# Mutations in a minibinder against a tail fiber assembly protein

The starting design is a 64-residue minibinder that lays its first strand along a tail fiber assembly protein from Enterobacterales. All structures and binding effects described here are computed predictions, not measurements.

Target: MAYGPRLQDKHMKLINLKRYTPDEPTHGEDVQYFVDETGQDWFQSLPEFKKKYALLIDNDTGVIRGIDADASRFYPVGRSVVDIDTIPTGCDAAGGWMYSKGKIVVYAAKAQEEASRTKKRLMQAADARIAVLSDAQLLDMATEEELQELEKWRRYRVLLARIDTTTSNITWPEVP

Starting binder: MAKKYKFKYIIFFKDSPDSDNIIVKFVTPSGEEYFFEHDGSKELGPEDIEAMLDIAEELEEALQ

Predicted structure:
Amino acid sequence: MAYGPRLQDKHMKLINLKRYTPDEPTHGEDVQYFVDETGQDWFQSLPEFKKKYALLIDNDTGVIRGIDADASRFYPVGRSVVDIDTIPTGCDAAGGWMYSKGKIVVYAAKAQEEASRTKKRLMQAADARIAVLSDAQLLDMATEEELQELEKWRRYRVLLARIDTTTSNITWPEVP
Amino acid sequence: MAKKYKFKYIIFFKDSPDSDNIIVKFVTPSGEEYFFEHDGSKELGPEDIEAMLDIAEELEEALQ
């Protein structure tokens, strides 16, 4: 008889929830129903979220995108949902934290990914501006102001190229 | 931390058979219902739900 709860360390986990049409739509035919990739129905699973917090997380990384005491407040399509009793001080759903193996840890790669995208965006802007100014210089059409601007942008691009986006506390060169 | 609202149920509905729009219903313990429409071509994330809840709580307080 399974009169007790399941084994200790039990927690709810719904993986990669998607919309579906159940054979018996118990809440009415016009309601959206969800199922995880292992066949667990959302509505039937909601009472099993017994820990203090529910977390809406990314499927691949576990990055936390939502935190709520009530899992039913999530629209869970395309995400996973788990529960947990404690949340570290300062933890939020802004993408800097991830759920992994029953614990919440800092998502260290967020800063690196953001820095990499920033460097790429700034390099592209510098390349575009330098290309125009270089053409003007080459064609002997550049003003004195444009030649000075070209030197500033070239220095900026060199400094930018040297940025190591895998480190913390990056100091970005000032945009010309 | 997660914010606690006065609503008992959150249910998602189809707007119509041919629409991608999502109707979000919030129900208070007293049975008051608040409905919001969301453009189904856009992600419906926790920030969207929170914004709807904030509005619904404001409306509920105004009815007090």

In that strand, binder F12 pairs backbone to backbone with target Q32 and rests against target F34, F74 and Y75. Binder I22 and L44 also meet target Y75, while binder Y5, I10 and L53 lie against target R73. Below, residues belong to the binder unless marked as the target's.

## Trial 1: A to S at position 2, F to K at position 7

A2 grazes target A69, and F7 grazes target R73. Together, the mutations are predicted to be highly beneficial for binding, and this design becomes the reference, the best so far and the base for further mutations. S2 has no lasting contact and K7 only brushes target D70. However, Y9 and the I10 backbone now engage target S72, while Y5 loses its hydrogen bond to target R73. The benefit may be indirect, and neither mutation can be credited alone.

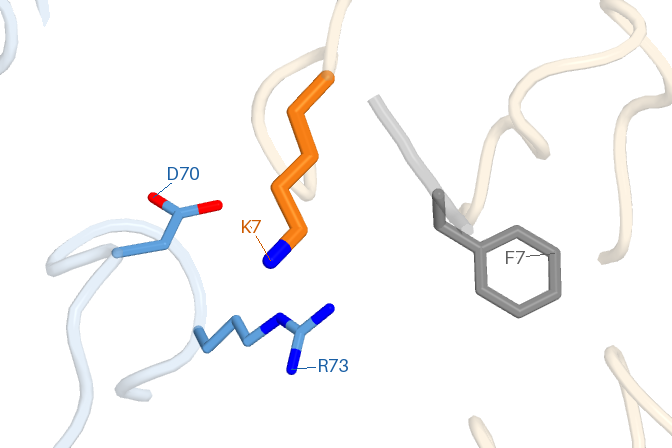
F to K at position 7 near target D70 and R73, with the old binder laid onto the new pose (old side chain gray, new orange, target residues blue). Throughout, dashed lines are the polar contacts of just the one model drawn; the text goes by what most predictions agree on, which may be fewer bonds.

## Trial 2: Y to E at position 9

Y9 rests against target L46 and S72. Glutamate yields a binder expected to grip less firmly than the reference. E9 only grazes target H27, and the I10 backbone no longer bonds to target S72. The lost ring packing apparently goes uncompensated.

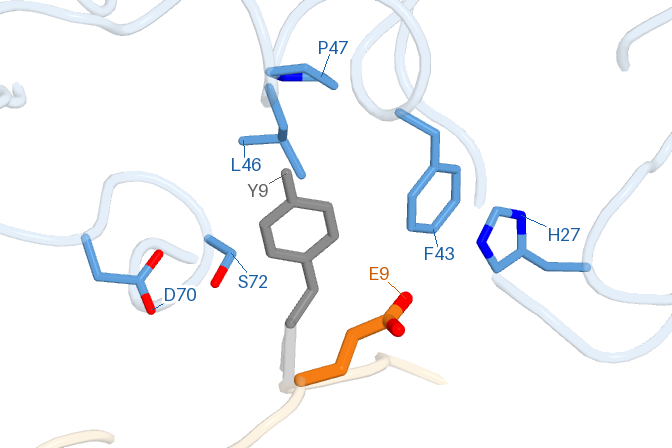
Y to E at position 9, with target H27, L46 and S72.

## Trial 3: Y to G at position 9

Glycine removes the side chain that meets target L46 and S72. The binder ends up with worse predicted binding. G9 skims target D70 and S72, I10 again loses its hydrogen bond, and I49 leaves target R73. Added flexibility may loosen the start of the strand.

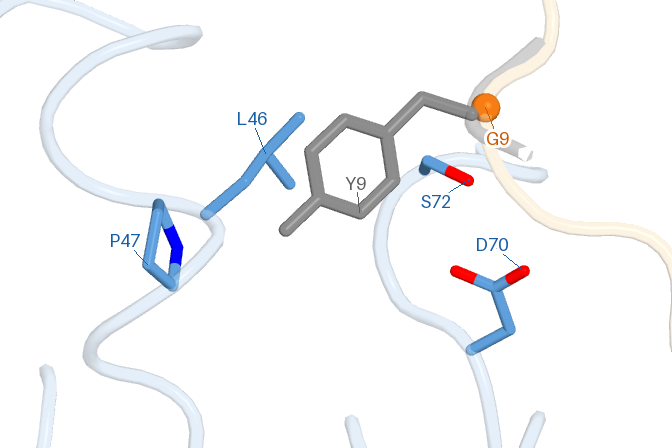
Y to G at position 9, with target L46, D70 and S72.

## Trial 4: I to Y at position 11

I11 sits against target V31. Computationally, the tyrosine variant compares very unfavorably with the reference. Y11 hydrogen-bonds to target H27 and touches target V31 and F43, but Y9 leaves target S72, and backbone bonds to target S72 and Q32 disappear. The larger ring probably unsettles the surrounding strand.

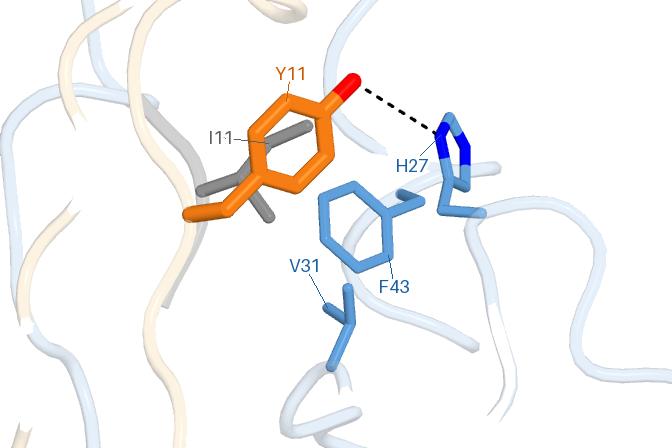
I to Y at position 11, with target H27, V31 and F43.

## Trial 5: Y to V at position 9

Valine replaces the ring lying on target L46 and S72. This mutation is predicted to benefit binding and is carried into the new reference. The pose shifts: the V9 backbone bonds to target R73, I11 replaces I10 against that arginine, and F12 moves onto target H27 and V31. F13 now pairs with target Q32, so the strand appears to slide by one residue. Valine favors an extended backbone more than glutamate or glycine does, which may support this arrangement.

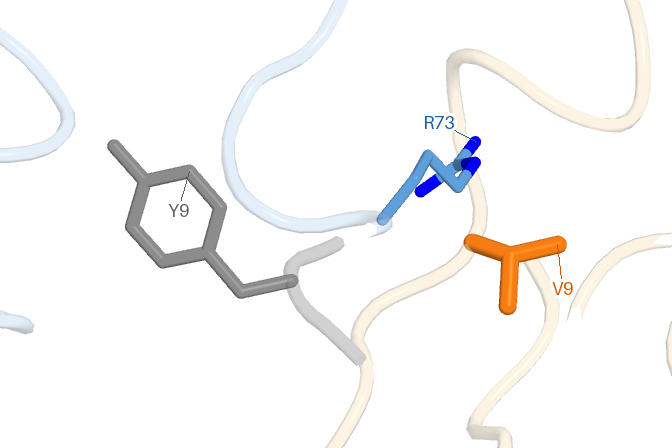
Y to V at position 9 with target R73, the old binder laid onto the new pose.

## Trial 6: K to A at position 6, L to Y at position 44

K6 has no stable contact, and L44 leans on target Y75. The pair yields a binder modelled to grip far less firmly. Neither new residue holds the target, the pose shifts, and K14 loses its salt bridge to target D30. Lost leucine packing is a plausible cause, though it is not isolated here.

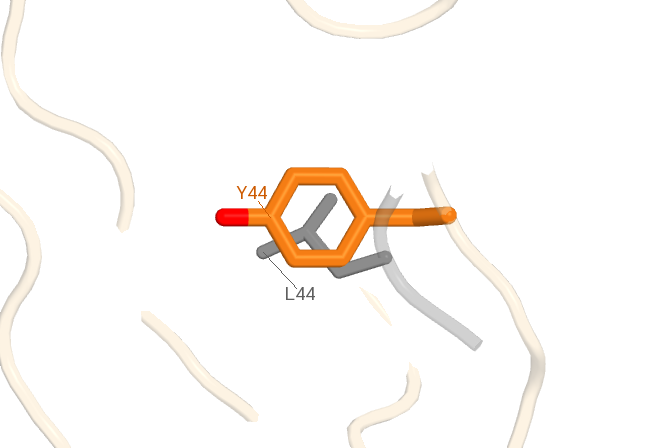
L to Y at position 44, the old binder laid onto the new pose.

## Trial 7: P to W at position 46, L to F at position 53

In the second helix, P46 touches target L56, G66 and F74, and L53 touches target R73. Predicted binding ends up about as good as before. W46 contacts target G66, I67, F74 and A93 and hydrogen-bonds to target D68, while F53 stays on target R73. This surface seems to accommodate the larger pair without rewarding it.

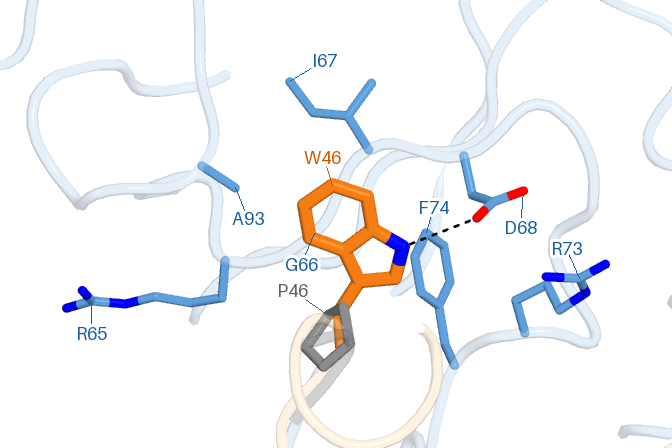
P to W at position 46, with target G66, I67, D68, F74 and A93.

## Trial 8: E to T at position 37

E37, in the third strand, has no persistent target contact. In the computation, the threonine variant binds much less favorably than the reference. T37 makes no lasting contact either, yet the first strand slips back, with F12 again pairing with target Q32. Local contacts do not explain this shift.

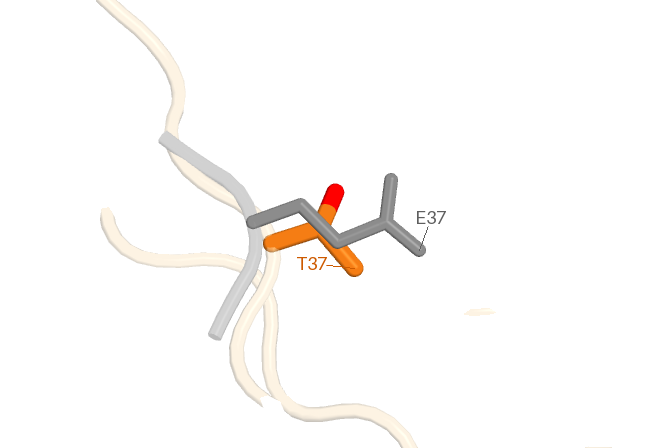
E to T at position 37, with no target residue close enough to draw.

## Trial 9: E to Q at position 57

E57, in the second helix, does not engage the target. Glutamine is predicted to be neutral for binding. Q57 is likewise unengaged, and although E50 no longer sits near the like-charged target D68, no benefit follows.

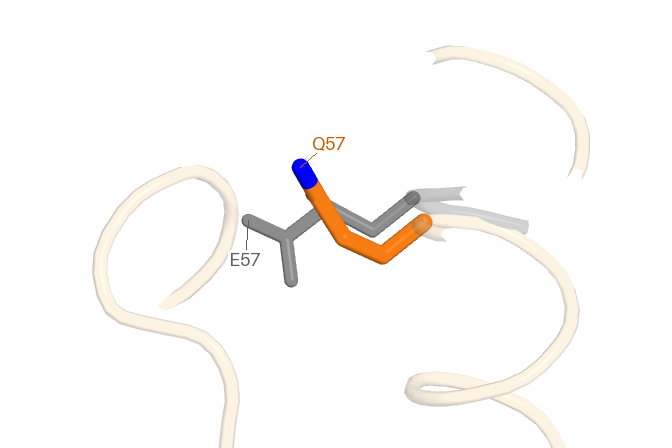
E to Q at position 57.

## Trial 10: A to V at position 56

Neighboring A56 also lacks a regular target partner. Valine yields a binder expected to grip about as firmly as the reference. V56 stays out of the interface, which probably explains the tolerance.

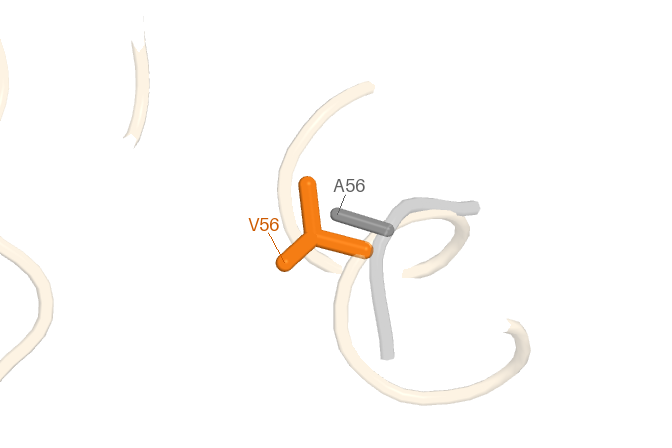
A to V at position 56.

## Trial 11: D to E at position 18

D18 lies in a loop with no sustained target contact. With glutamate, modelled binding ends up essentially unchanged. The longer side chain keeps the charge and finds no partner.

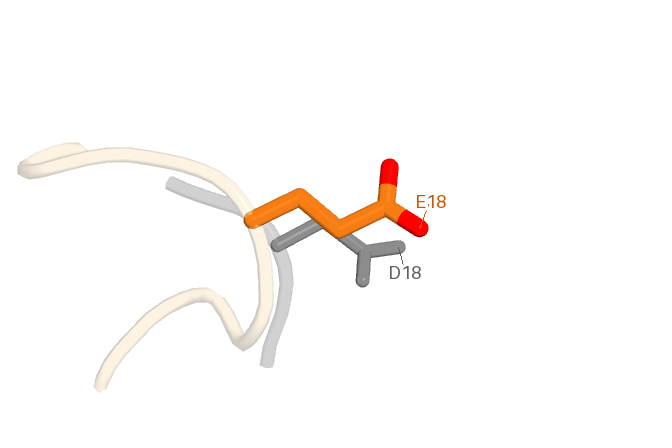
D to E at position 18.

## Trial 12: I to Y at position 22

I22, in the second strand, rests on target Y75. Computationally, the tyrosine variant binds far less favorably than the reference. Y22 keeps that contact, but K14 and D15 rearrange, trading packing on target D30 and a hydrogen bond to target Q32 for new contacts, mainly through the backbone. The added bulk may disturb the first strand's seating.

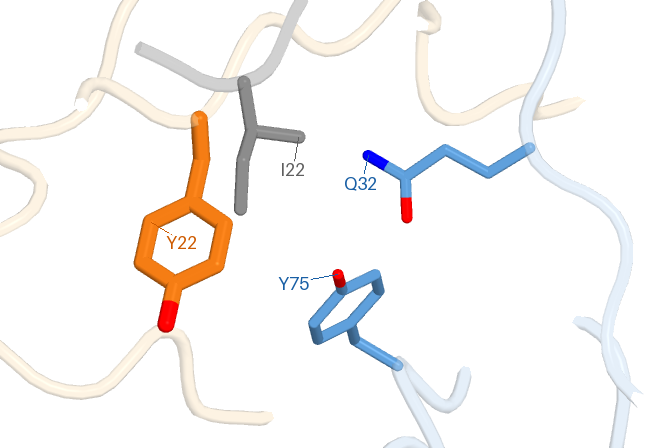
I to Y at position 22, with target Q32 and Y75.

## Trial 13: L to D at position 44

L44 reaches target Y75 from a loop. Aspartate is predicted to be strongly detrimental to binding. D44 loses that contact, salt bridges to target D30 and R79 break, and P46 leaves target L56. A short, charged side chain is probably a poor substitute for leucine against an aromatic ring.

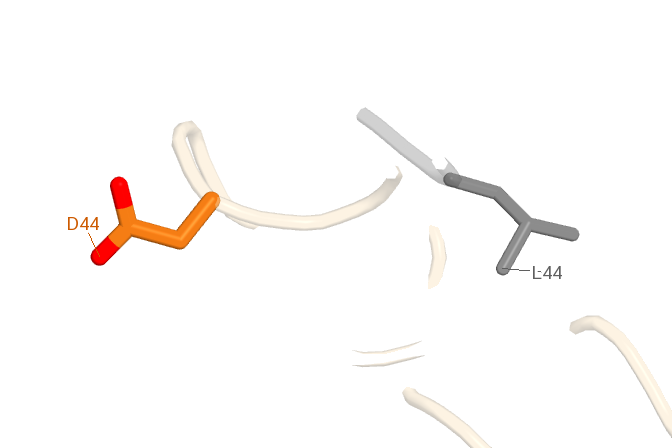
L to D at position 44, the old binder laid onto the new pose.

## Trial 14: K to Y at position 8, L to N at position 44

K8, in the first helix, has no stable partner, while L44 meets target Y75. These mutations yield a far weaker predicted grip. The binder cannot be placed reliably, so its contacts are unknown. Losing leucine fits the earlier results, but Y8 may also contribute.

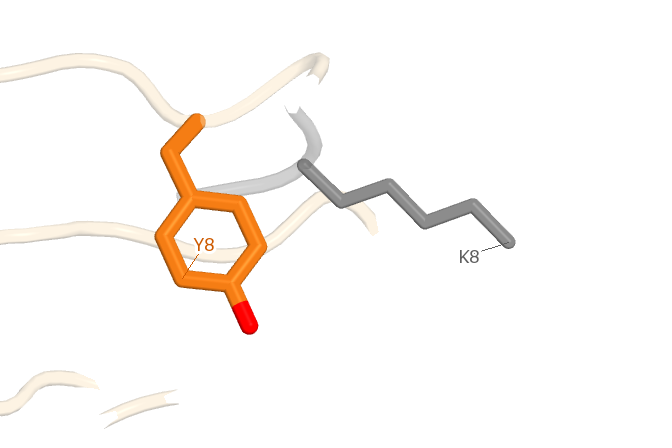
K to Y at position 8.

## Trial 15: E to D at position 43

E43 forms a salt bridge with target R79. With aspartate, the binder is expected to bind about as well as before. D43 keeps the bridge, suggesting that either acid can reach from this loop.

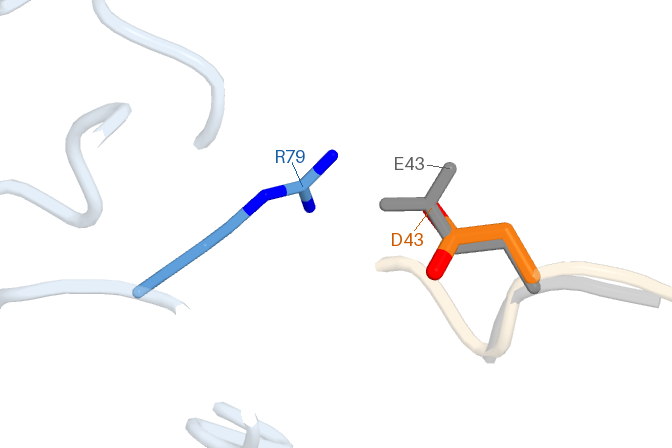
E to D at position 43, with target R79.

## Trial 16: K to R at position 6, L to I at position 44

K6 is unengaged, and L44 lies against target Y75. The double mutant's computed binding compares unfavorably with the reference. R6 gains a backbone hydrogen bond to target R73 and I44 still meets target Y75, but P46 leaves target L56. Isoleucine's branching may alter the loop, although the two mutations cannot be separated.

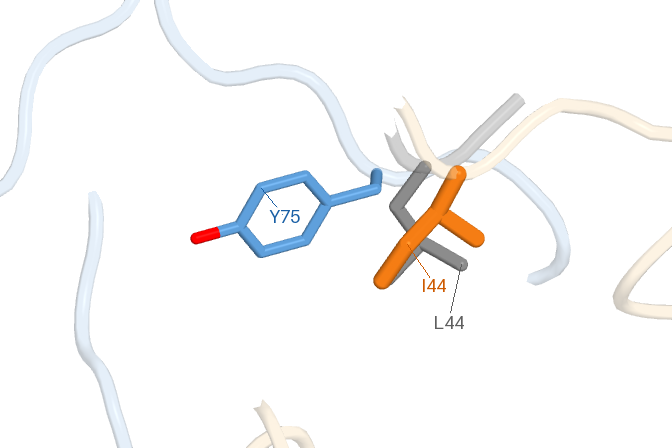
L to I at position 44, with target Y75.

## Trial 17: F to R at position 13

F13 pairs with the backbone of target Q32 and nestles against target Q32, F34 and Y75. Arginine is predicted to be severely detrimental to binding. No reliable pose emerges, plausibly because a charged side chain suits this largely aromatic patch poorly.

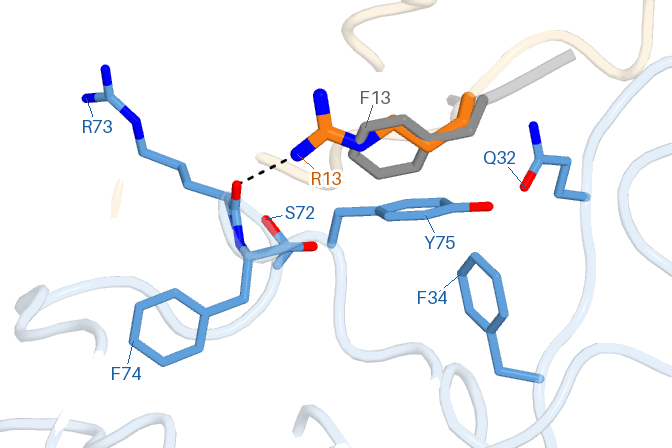
F to R at position 13, with target Q32, F34, F74 and Y75.

## Trial 18: K to E at position 7, D to Q at position 15

K7 brushes target R73, while D15 forms a salt bridge with target R19 and a hydrogen bond with target Q32. The pair yields a binder modelled to grip less firmly. E7 remains marginal, and Q15 keeps only a hydrogen bond to target R19. The lost charge pair is a likely cause, but charge reversal at position 7 may also matter.

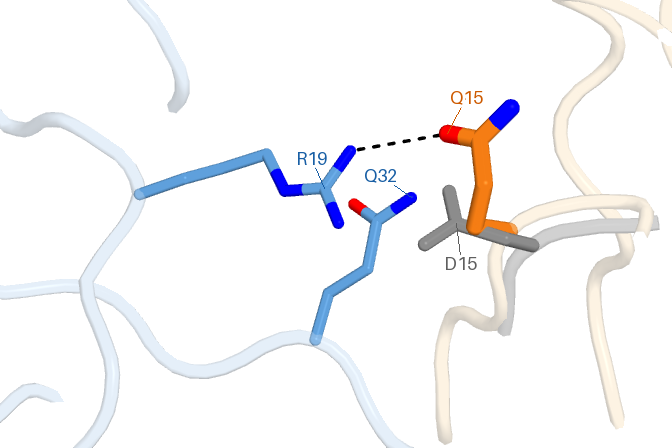
D to Q at position 15, with target R19 and Q32.

## The resulting design

The best design is the reference from trial 5, carrying A to S at position 2, F to K at position 7 and Y to V at position 9. It is predicted to bind far better than the start, and its interface is modelled with confidence.

Final binder: MSKKYKKKVIIFFKDSPDSDNIIVKFVTPSGEEYFFEHDGSKELGPEDIEAMLDIAEELEEALQ

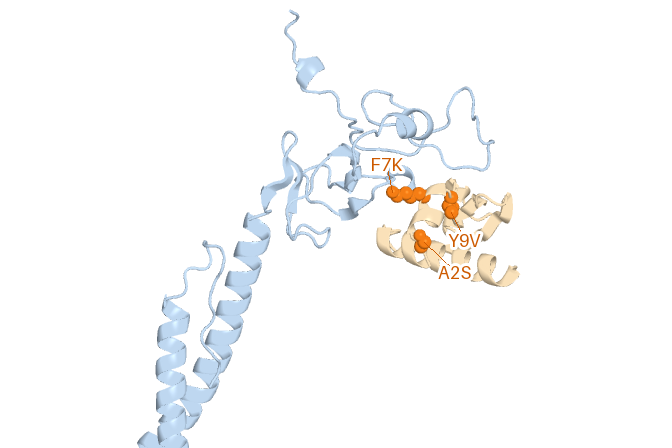
The final complex, with the target pale blue, the binder pale orange and side chains that differ from the start as orange spheres.

## What this target wants from a binder

The predictions favor a strand paired with target Q32, with valine at position 9 and an aromatic F13 against target F34 and Y75. In this arrangement, I11, I49 and L53 lie on target R73, and F12 covers target H27, V31 and F43. Aliphatic side chains are favored around target Y75: isoleucine at position 22 and leucine at position 44. Complementary charges complete the interface, with K14 at target D30, D15 at target R19, and either acid at position 43 for target R79.

The predictions argue against arginine at position 13, aspartate at 44, glutamate or glycine at 9, and tyrosine at 22 or, as tested before the strand slides, at 11. Enlarging positions 46 and 53 together brings no gain. Positions 18, 56 and 57 tolerate mild changes, but E37 is best retained despite having no lasting contact with the target.